# Fitting a nanobody to a YolD-like protein

A largely polar surface poses a difficult problem for a binder. Its charged and hydrogen-bonding groups are already satisfied by water, so any side chain that covers them must offer something in return. The site considered here, on a YolD-like family protein from Terribacillus saccharophilus, combined acidic, basic and hydroxyl-bearing residues with a few hydrophobic ones, spread over strands, loops and part of a helix.

Target sequence: MNERGSIKWTSLMLPEHIQELKRLRQRQYDVNQPVLSEDQQEEIQRKVREAYESQAPVTVEYYENKRMHSVSGTIDKVNLTMRRVEISSRTGLDYITFNKISNIMFK

Starting nanobody (VHH): QVQLVESGGGLVQAGGSLRLSCAASGITFSSYIMAWYRQDPGKQRALVARINTPGYIHYDDSVKGRFTISRDNAKNTVHLQMNSLKPEDTAVYYCNAREAGTDPEYWGQGTQVTVSS

Folding the sequences together gives this model.
Amino acid sequence: MNERGSIKWTSLMLPEHIQELKRLRQRQYDVNQPVLSEDQQEEIQRKVREAYESQAPVTVEYYENKRMHSVSGTIDKVNLTMRRVEISSRTGLDYITFNKISNIMFK
Amino acid sequence: QVQLVESGGGLVQAGGSLRLSCAASGITFSSYIMAWYRQDPGKQRALVARINTPGYIHYDDSVKGRFTISRDNAKNTVHLQMNSLKPEDTAVYYCNAREAGTDPEYWGQGTQVTVSS
């Protein structure tokens, strides 16, 4: 069935039924935040500082809203007061709290 | 000595345009993250736009689509083209510079932008 046909069928459903179907589909993708060892946390801190100082492109993996995310860019700021990094990429600026970062990789 | 000098502020009617410029001296400009902030009376300075060393750009949501930041590394300048100005854009606008990978920031003295209704 192509997308044009399915669009017409969904317009016949009651709005509350559509919202419930969306909620059920969303929950199947939920994940728990990865638990990092102290050694992994220390390595992430070191790589964040190194990436910030060198302005090297990085890919940061992080946990938000029950999902794992990835952003590639440069670290513009390490905000110690708000405990977050600010990463600029082609898609914009992302704010990532330190404790949400699960991995950082240099390109 | 690091010096940032803003220009281009003034009085303009709503719907109008202004182009702010910031000339930087005493720095290796291409290694600096440049930004524009604005400050309403009695409030803290708020980020308007930032451009980093690779050229990635961020805008505050209130100015997206109306303002454009650009940098000219050959002339050590950063610009803010402000279109479709609104009375709520009235503020003192500050040029900001931070060498990438460092914490110290440098500020210009600010330029007043006033948008009349």

All structures and outcomes were computed rather than measured, with each model judged at its interface. Each variant was compared with the parent sequence, meaning the best design up to that point. Numbering is sequential along each chain and follows no antibody scheme. Target residues are labelled as such, and all others belong to the nanobody.

In the starting model, R50 in CDR2 formed salt bridges with target D76 and E86, while N52 hydrogen-bonded to target T74 and D76. Y56 lay across target S88, S89 and R90, and H58 rested against target L93. CDR1 placed I33 against target D76, and CDR3 reached target Y52, Q55, D76 and K77.

## CDR2 and the tip of CDR3

The P54K edit enhanced predicted target binding. Proline at this CDR2 position had only grazed target T74, whereas lysine settled against it, although R50 lost its salt bridge to target D76. Lysine formed no salt bridge of its own, so the benefit may have come from its long hydrocarbon stem or from a less constrained backbone. K54 entered the parent sequence.

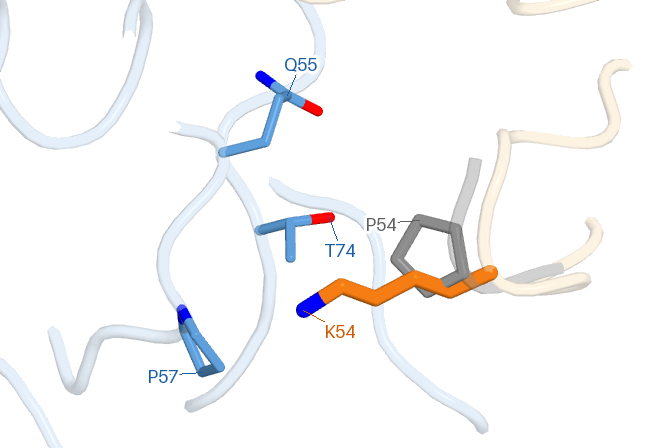
P54K is shown near target Q55, P57 and T74, with the old side chain in gray, the new one in orange and target residues in blue. Throughout, dashed lines are the polar contacts of just the one model drawn; the discussion ignores those that don't recur across predictions.

T102V gave a far worse predicted binder. T102 in CDR3 had made a backbone hydrogen bond to target Y52, and the variant could not be placed reliably on the target. Valine is nearly the same size as threonine but has a methyl in place of the hydroxyl, which suggested that polarity mattered here.

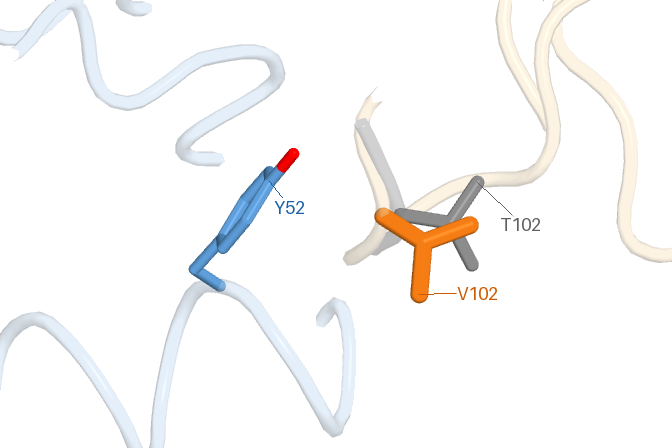
T102V is shown beside target Y52.

H58F pushed predicted binding sharply downward. Histidine had rested against target L93, but with phenylalanine no dependable complex emerged. A hydrophobic ring would ordinarily suit a leucine neighbour, and the contacts did not explain the loss.

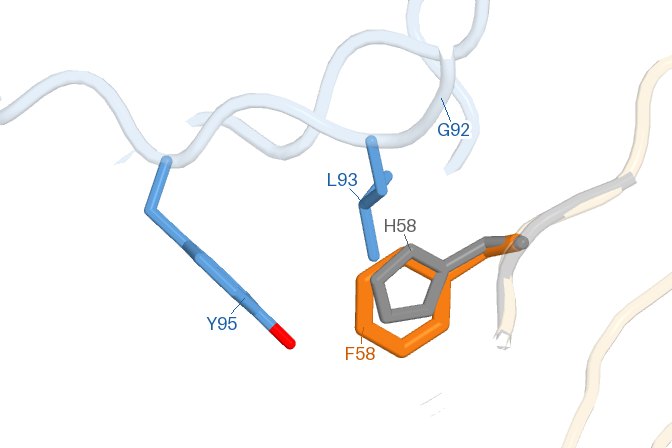
H58F is shown with target G92, L93 and Y95, with the variant laid onto the parent's pose.

## The loops facing target Y52, Q55 and D76

In the variant carrying T53I, R98N and P104L, modelled binding was enhanced. T53 in CDR2 had lacked a steady partner, and the larger isoleucine reached target Q55. In CDR3, R98 had hydrogen-bonded to target Y52 and the backbone of target D76 while lying against target K77. The shorter asparagine gave up those contacts and only brushed target D76. Position 104 made no lasting contact before or after.

The new packing may have helped, as may the removal of a positive charge beside target K77, but no edit was tested alone. All three were carried forward.

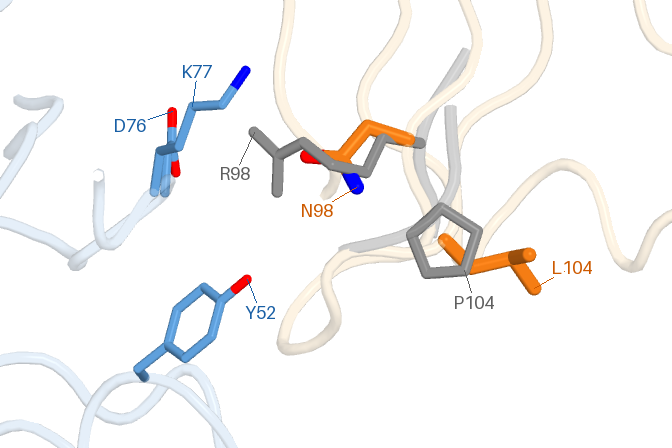
R98N and P104L are shown with target Y52, D76 and K77.

T102A made a far worse binder in the prediction. The backbone hydrogen bond to target Y52 survived, but I53 lost its contact with target Q55. A backbone bond requires no particular side chain, so threonine presumably contributed something else, perhaps by helping to shape the loop.

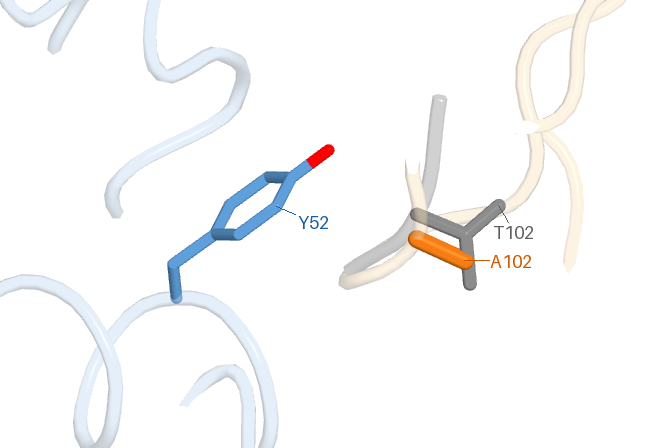
T102A is drawn next to target Y52.

T102V, now made in the updated parent sequence, drove computed binding steeply downward. This time the complex could be modelled, and the backbone bond to target Y52 remained. Neither a smaller side chain nor one of matching shape had replaced threonine successfully. The hydroxyl was therefore the likely missing feature, although no target contact revealed its role.

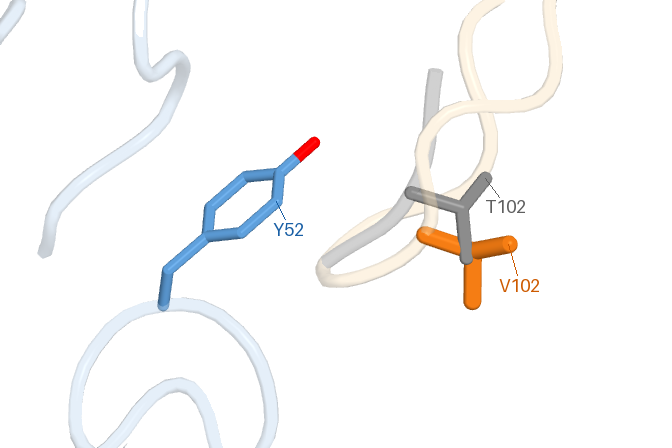
T102V in the updated parent sequence is drawn with target Y52.

With I33H and A100L together, predicted binding was greatly diminished. I33 had lain against target D76 and A100 against target Q55, and the variant had no trustworthy binding geometry. A polar ring in CDR1 or extra bulk in CDR3 could have spoiled a close fit, but their effects could not be separated.

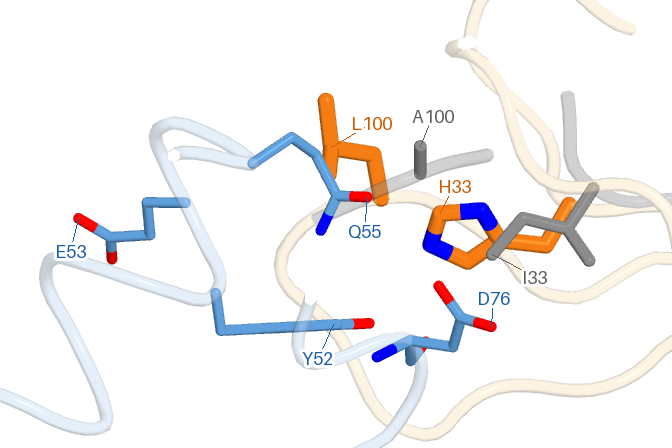
I33H and A100L are shown with target Y52, E53, Q55 and D76.

A100E alone yielded a much poorer predicted binder. The small methyl group beside target Q55 became a longer, charged chain, and the nanobody's position became uncertain. Crowding would fit both this result and the preceding leucine variant. Repulsion from nearby target E53 may have added to the cost.

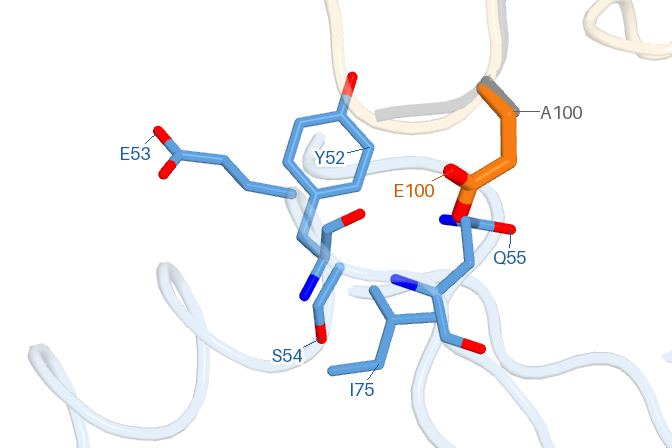
A100E is shown with target Y52, E53, S54, Q55 and I75, with the variant laid onto the parent's pose.

## Along the target's strands

H58Y moved predicted binding upward. Tyrosine lay against target L93 as histidine had, and R50 regained its salt bridge to target D76. The benefit may thus have been indirect, arising from a small adjustment of CDR2. Ring packing alone was an unlikely explanation, given how poorly phenylalanine had fared in an earlier parent. Y58 joined the parent sequence, in whose model N98 hydrogen-bonded to target K77.

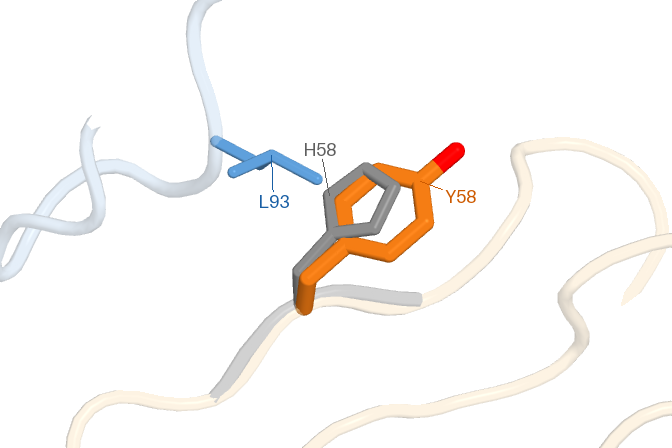
H58Y is shown beside target L93, with the old binder laid onto the new pose.

The combination of S31N, K54H and N98R greatly diminished modelled binding. Position 31 in CDR1 had no steady partner in either form. H54 kept the contact with target T74 and added a hydrogen bond to the backbone of target Q55. R98 bonded to the backbone of target D76, but replaced asparagine's hydrogen bond to target K77 with a close approach of like charges. Elsewhere, D103 gained a hydrogen bond to target Y52, and R50 drew away from target K77.

The new hydrogen bonds were evidently not enough. Repulsion at position 98 was one plausible cost, though the other edits could also have contributed.

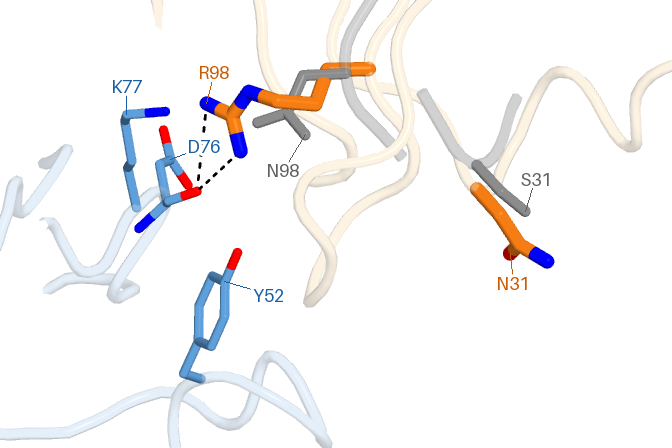
N98R and S31N are shown with target Y52, D76 and K77.

Y56L with N98Q produced a far worse computed binder. Leucine touched target S88, S89 and R90, just as tyrosine had. Glutamine exchanged the bond to target K77 for hydrogen bonds to target Y52 and the backbone of target D76. K54 gained a hydrogen bond to the backbone of target Q55 and D103 gained one to target Y52, while R50 lost its salt bridge to target D76.

Leucine may have covered the surface less well than a flat ring. Alternatively, a longer residue at position 98 may have shifted the loops unfavorably, since a similar rearrangement had accompanied arginine in the preceding variant.

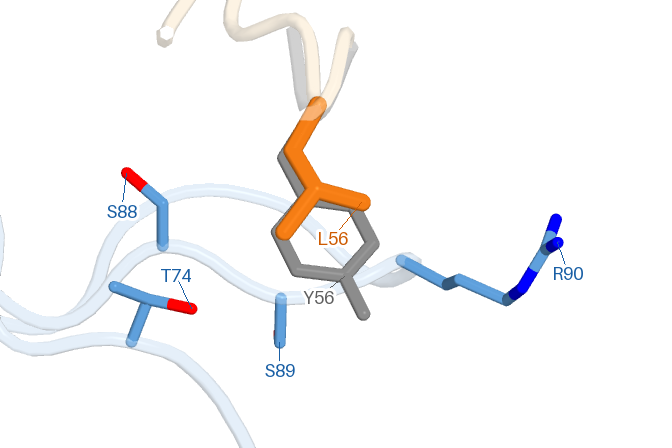
Y56L is shown with target T74, S88, S89 and R90.

Together, I57Y, E99P and Y106S sent predicted binding far downward. Position 57 in CDR2 only skimmed target G92 with either side chain, and CDR3 positions 99 and 106 had no steady target contact before or after. Nevertheless, N98 lost its hydrogen bond to target K77. A neighbouring proline or the loss of the ring at position 106 might have altered CDR3 from within.

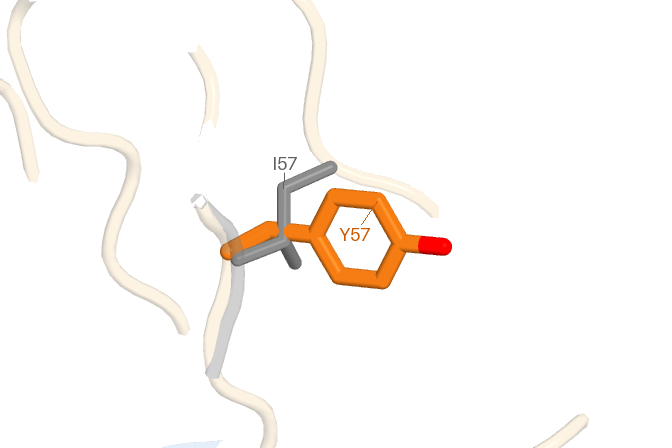
I57Y is shown with no target residue close enough to be drawn.

The single edit N52S severely diminished expected binding. Asparagine had hydrogen-bonded to target T74 and D76 while fitting closely against the latter, and the serine variant yielded no reliable complex. Serine can also form hydrogen bonds, but its short side chain probably could not span both partners as the amide had.

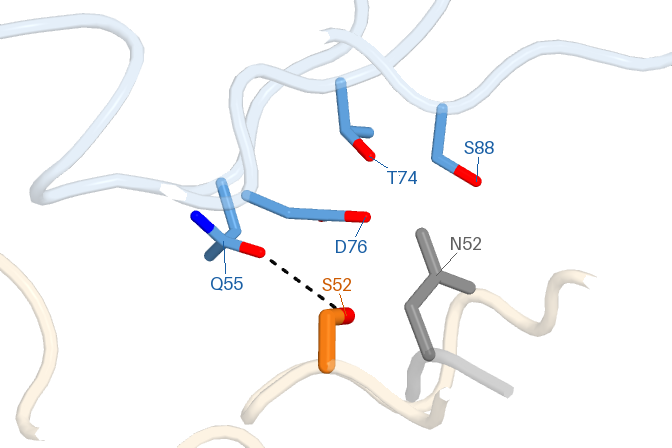
N52S is shown among target Q55, T74, D76 and S88.

Y58H with Y106V gave a worse predicted binder. The restored histidine still met target L93 and position 106 still lacked a steady partner, yet the hydrogen bond from N98 to target K77 disappeared. The result agreed with the earlier preference for tyrosine over histidine, although Y106V may have shared responsibility.

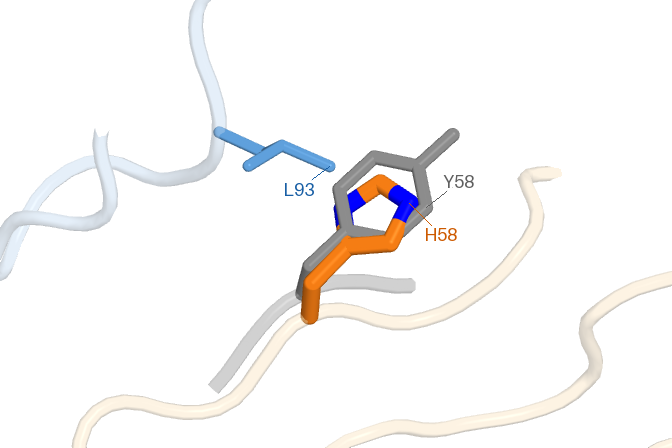
Y58H is drawn beside target L93.

## The charged patch and its flanks

R50H and G101L together pushed modelled binding steeply downward. R50 had formed salt bridges with target D76 and E86 and lain against target K77 and L93, despite sharing the lysine's charge. G101 in CDR3 had lightly touched target Y52, E53 and Q55. The variant could not be positioned with confidence. Histidine, shorter and mostly neutral, was unlikely to reproduce the salt bridges, while leucine could have crowded or stiffened the loop.

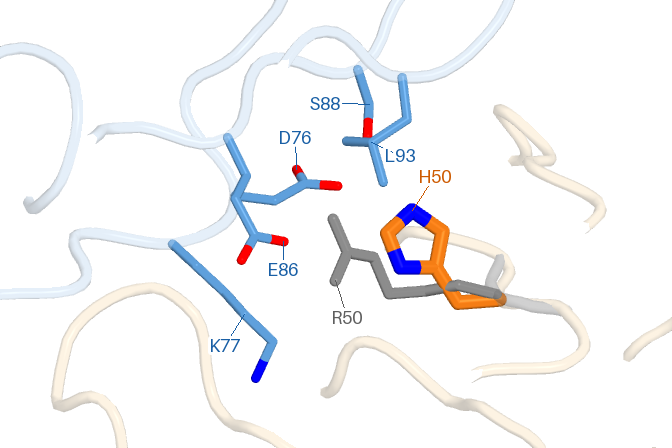
R50H is shown with target D76, K77, E86, S88 and L93, with the variant laid onto the parent's pose.

In the I53Y variant, predicted target binding was greatly diminished. Isoleucine had fitted against target Q55, but tyrosine left the arrangement of the complex unresolved. Both threonine and isoleucine had been accommodated here, so the long aromatic side chain may have exceeded the available space.

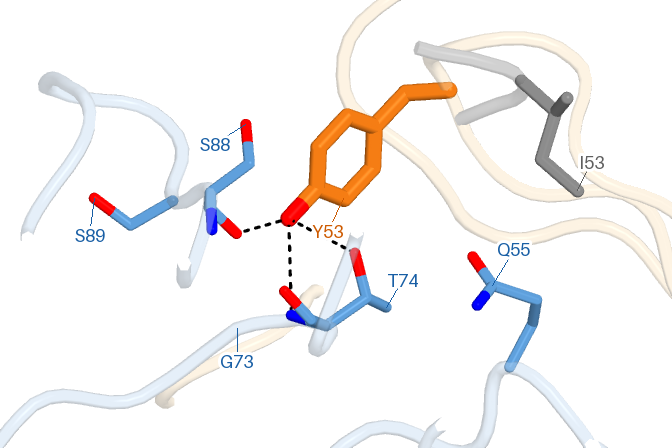
I53Y is shown with target Q55, G73, T74, S88 and S89.

R50Q with A100S made a far worse binder by prediction. No dependable model showed what became of the salt bridges from R50 or the contact between A100 and target Q55. Glutamine lacks the charge that complemented target D76 and E86, and serine adds a hydroxyl to a small nonpolar side chain. Both replacements of R50 pointed to a need for arginine, but each had come with a second edit.

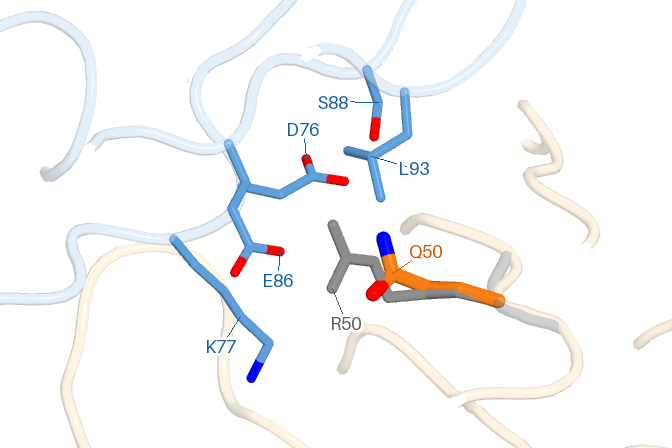
R50Q is drawn with target D76, K77, E86, S88 and L93, with the variant laid onto the parent's pose.

Y58G with L104H moved predicted binding upward. Glycine kept only a glancing contact with target L93, and position 104 still had no steady partner. R50 lost its contacts with target K77 and L93, and now lay against target D76 without a salt bridge, while keeping the one to target E86.

These changes, mostly losses, did not explain the gain. Removing the ring may have let CDR2 settle differently, or histidine may have suited CDR3 better than leucine. Both edits were kept.

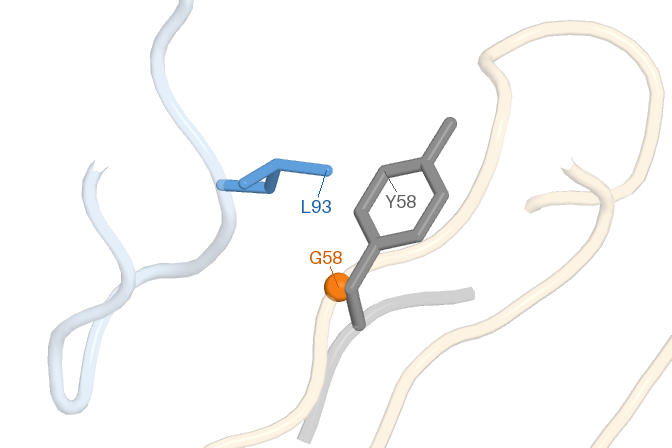
Y58G is shown beside target L93.

## The interface as a whole

This last variant was the best overall, with a confidently modelled interface and far better predicted binding than the starting nanobody. It differed from the start by T53I, P54K, H58G, R98N and P104H.

Final sequence: QVQLVESGGGLVQAGGSLRLSCAASGITFSSYIMAWYRQDPGKQRALVARINIKGYIGYDDSVKGRFTISRDNAKNTVHLQMNSLKPEDTAVYYCNANEAGTDHEYWGQGTQVTVSS

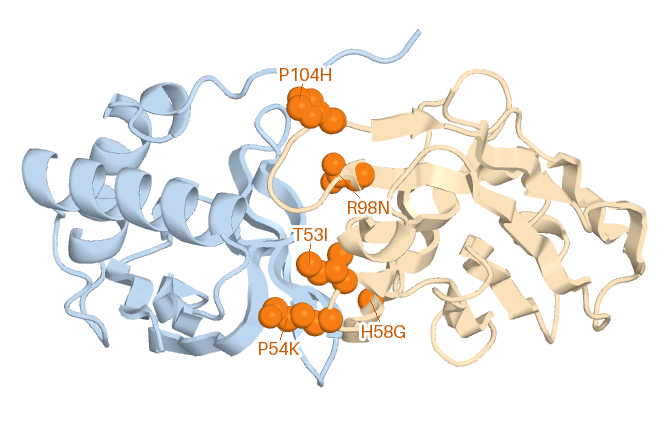
The final complex is shown with the target in pale blue, the nanobody in pale orange and the side chains that differ from the start as orange spheres.

The predictions favored an interface carried mainly by CDR2. At its center, the amide of N52 joined target T74 and D76, the long cationic R50 paired with target E86, and I33 from CDR1 lay against target D76. Around these, the preferred designs had lysine at position 54 against target T74 and tyrosine at position 56 across target S88, S89 and R90. In CDR3, they kept a small alanine at position 100 beside target Q55 and threonine at position 102 beside target Y52.

Isoleucine at position 53 and asparagine at position 98 were favored only as part of a group, and neither was among the final model's main contacts. Position 58 followed no simple rule: tyrosine helped, phenylalanine hurt, and glycine did well alongside H104.

The predictions argued against shortening N52, placing a large ring at position 53, putting a long or acidic side chain at position 100, or removing the hydroxyl of T102. Less directly, they disfavored replacing R50 or lengthening N98. Added hydrogen bonds did not by themselves signal a better design, and the models generally favored keeping the central polar contacts and adjusting the fit around them.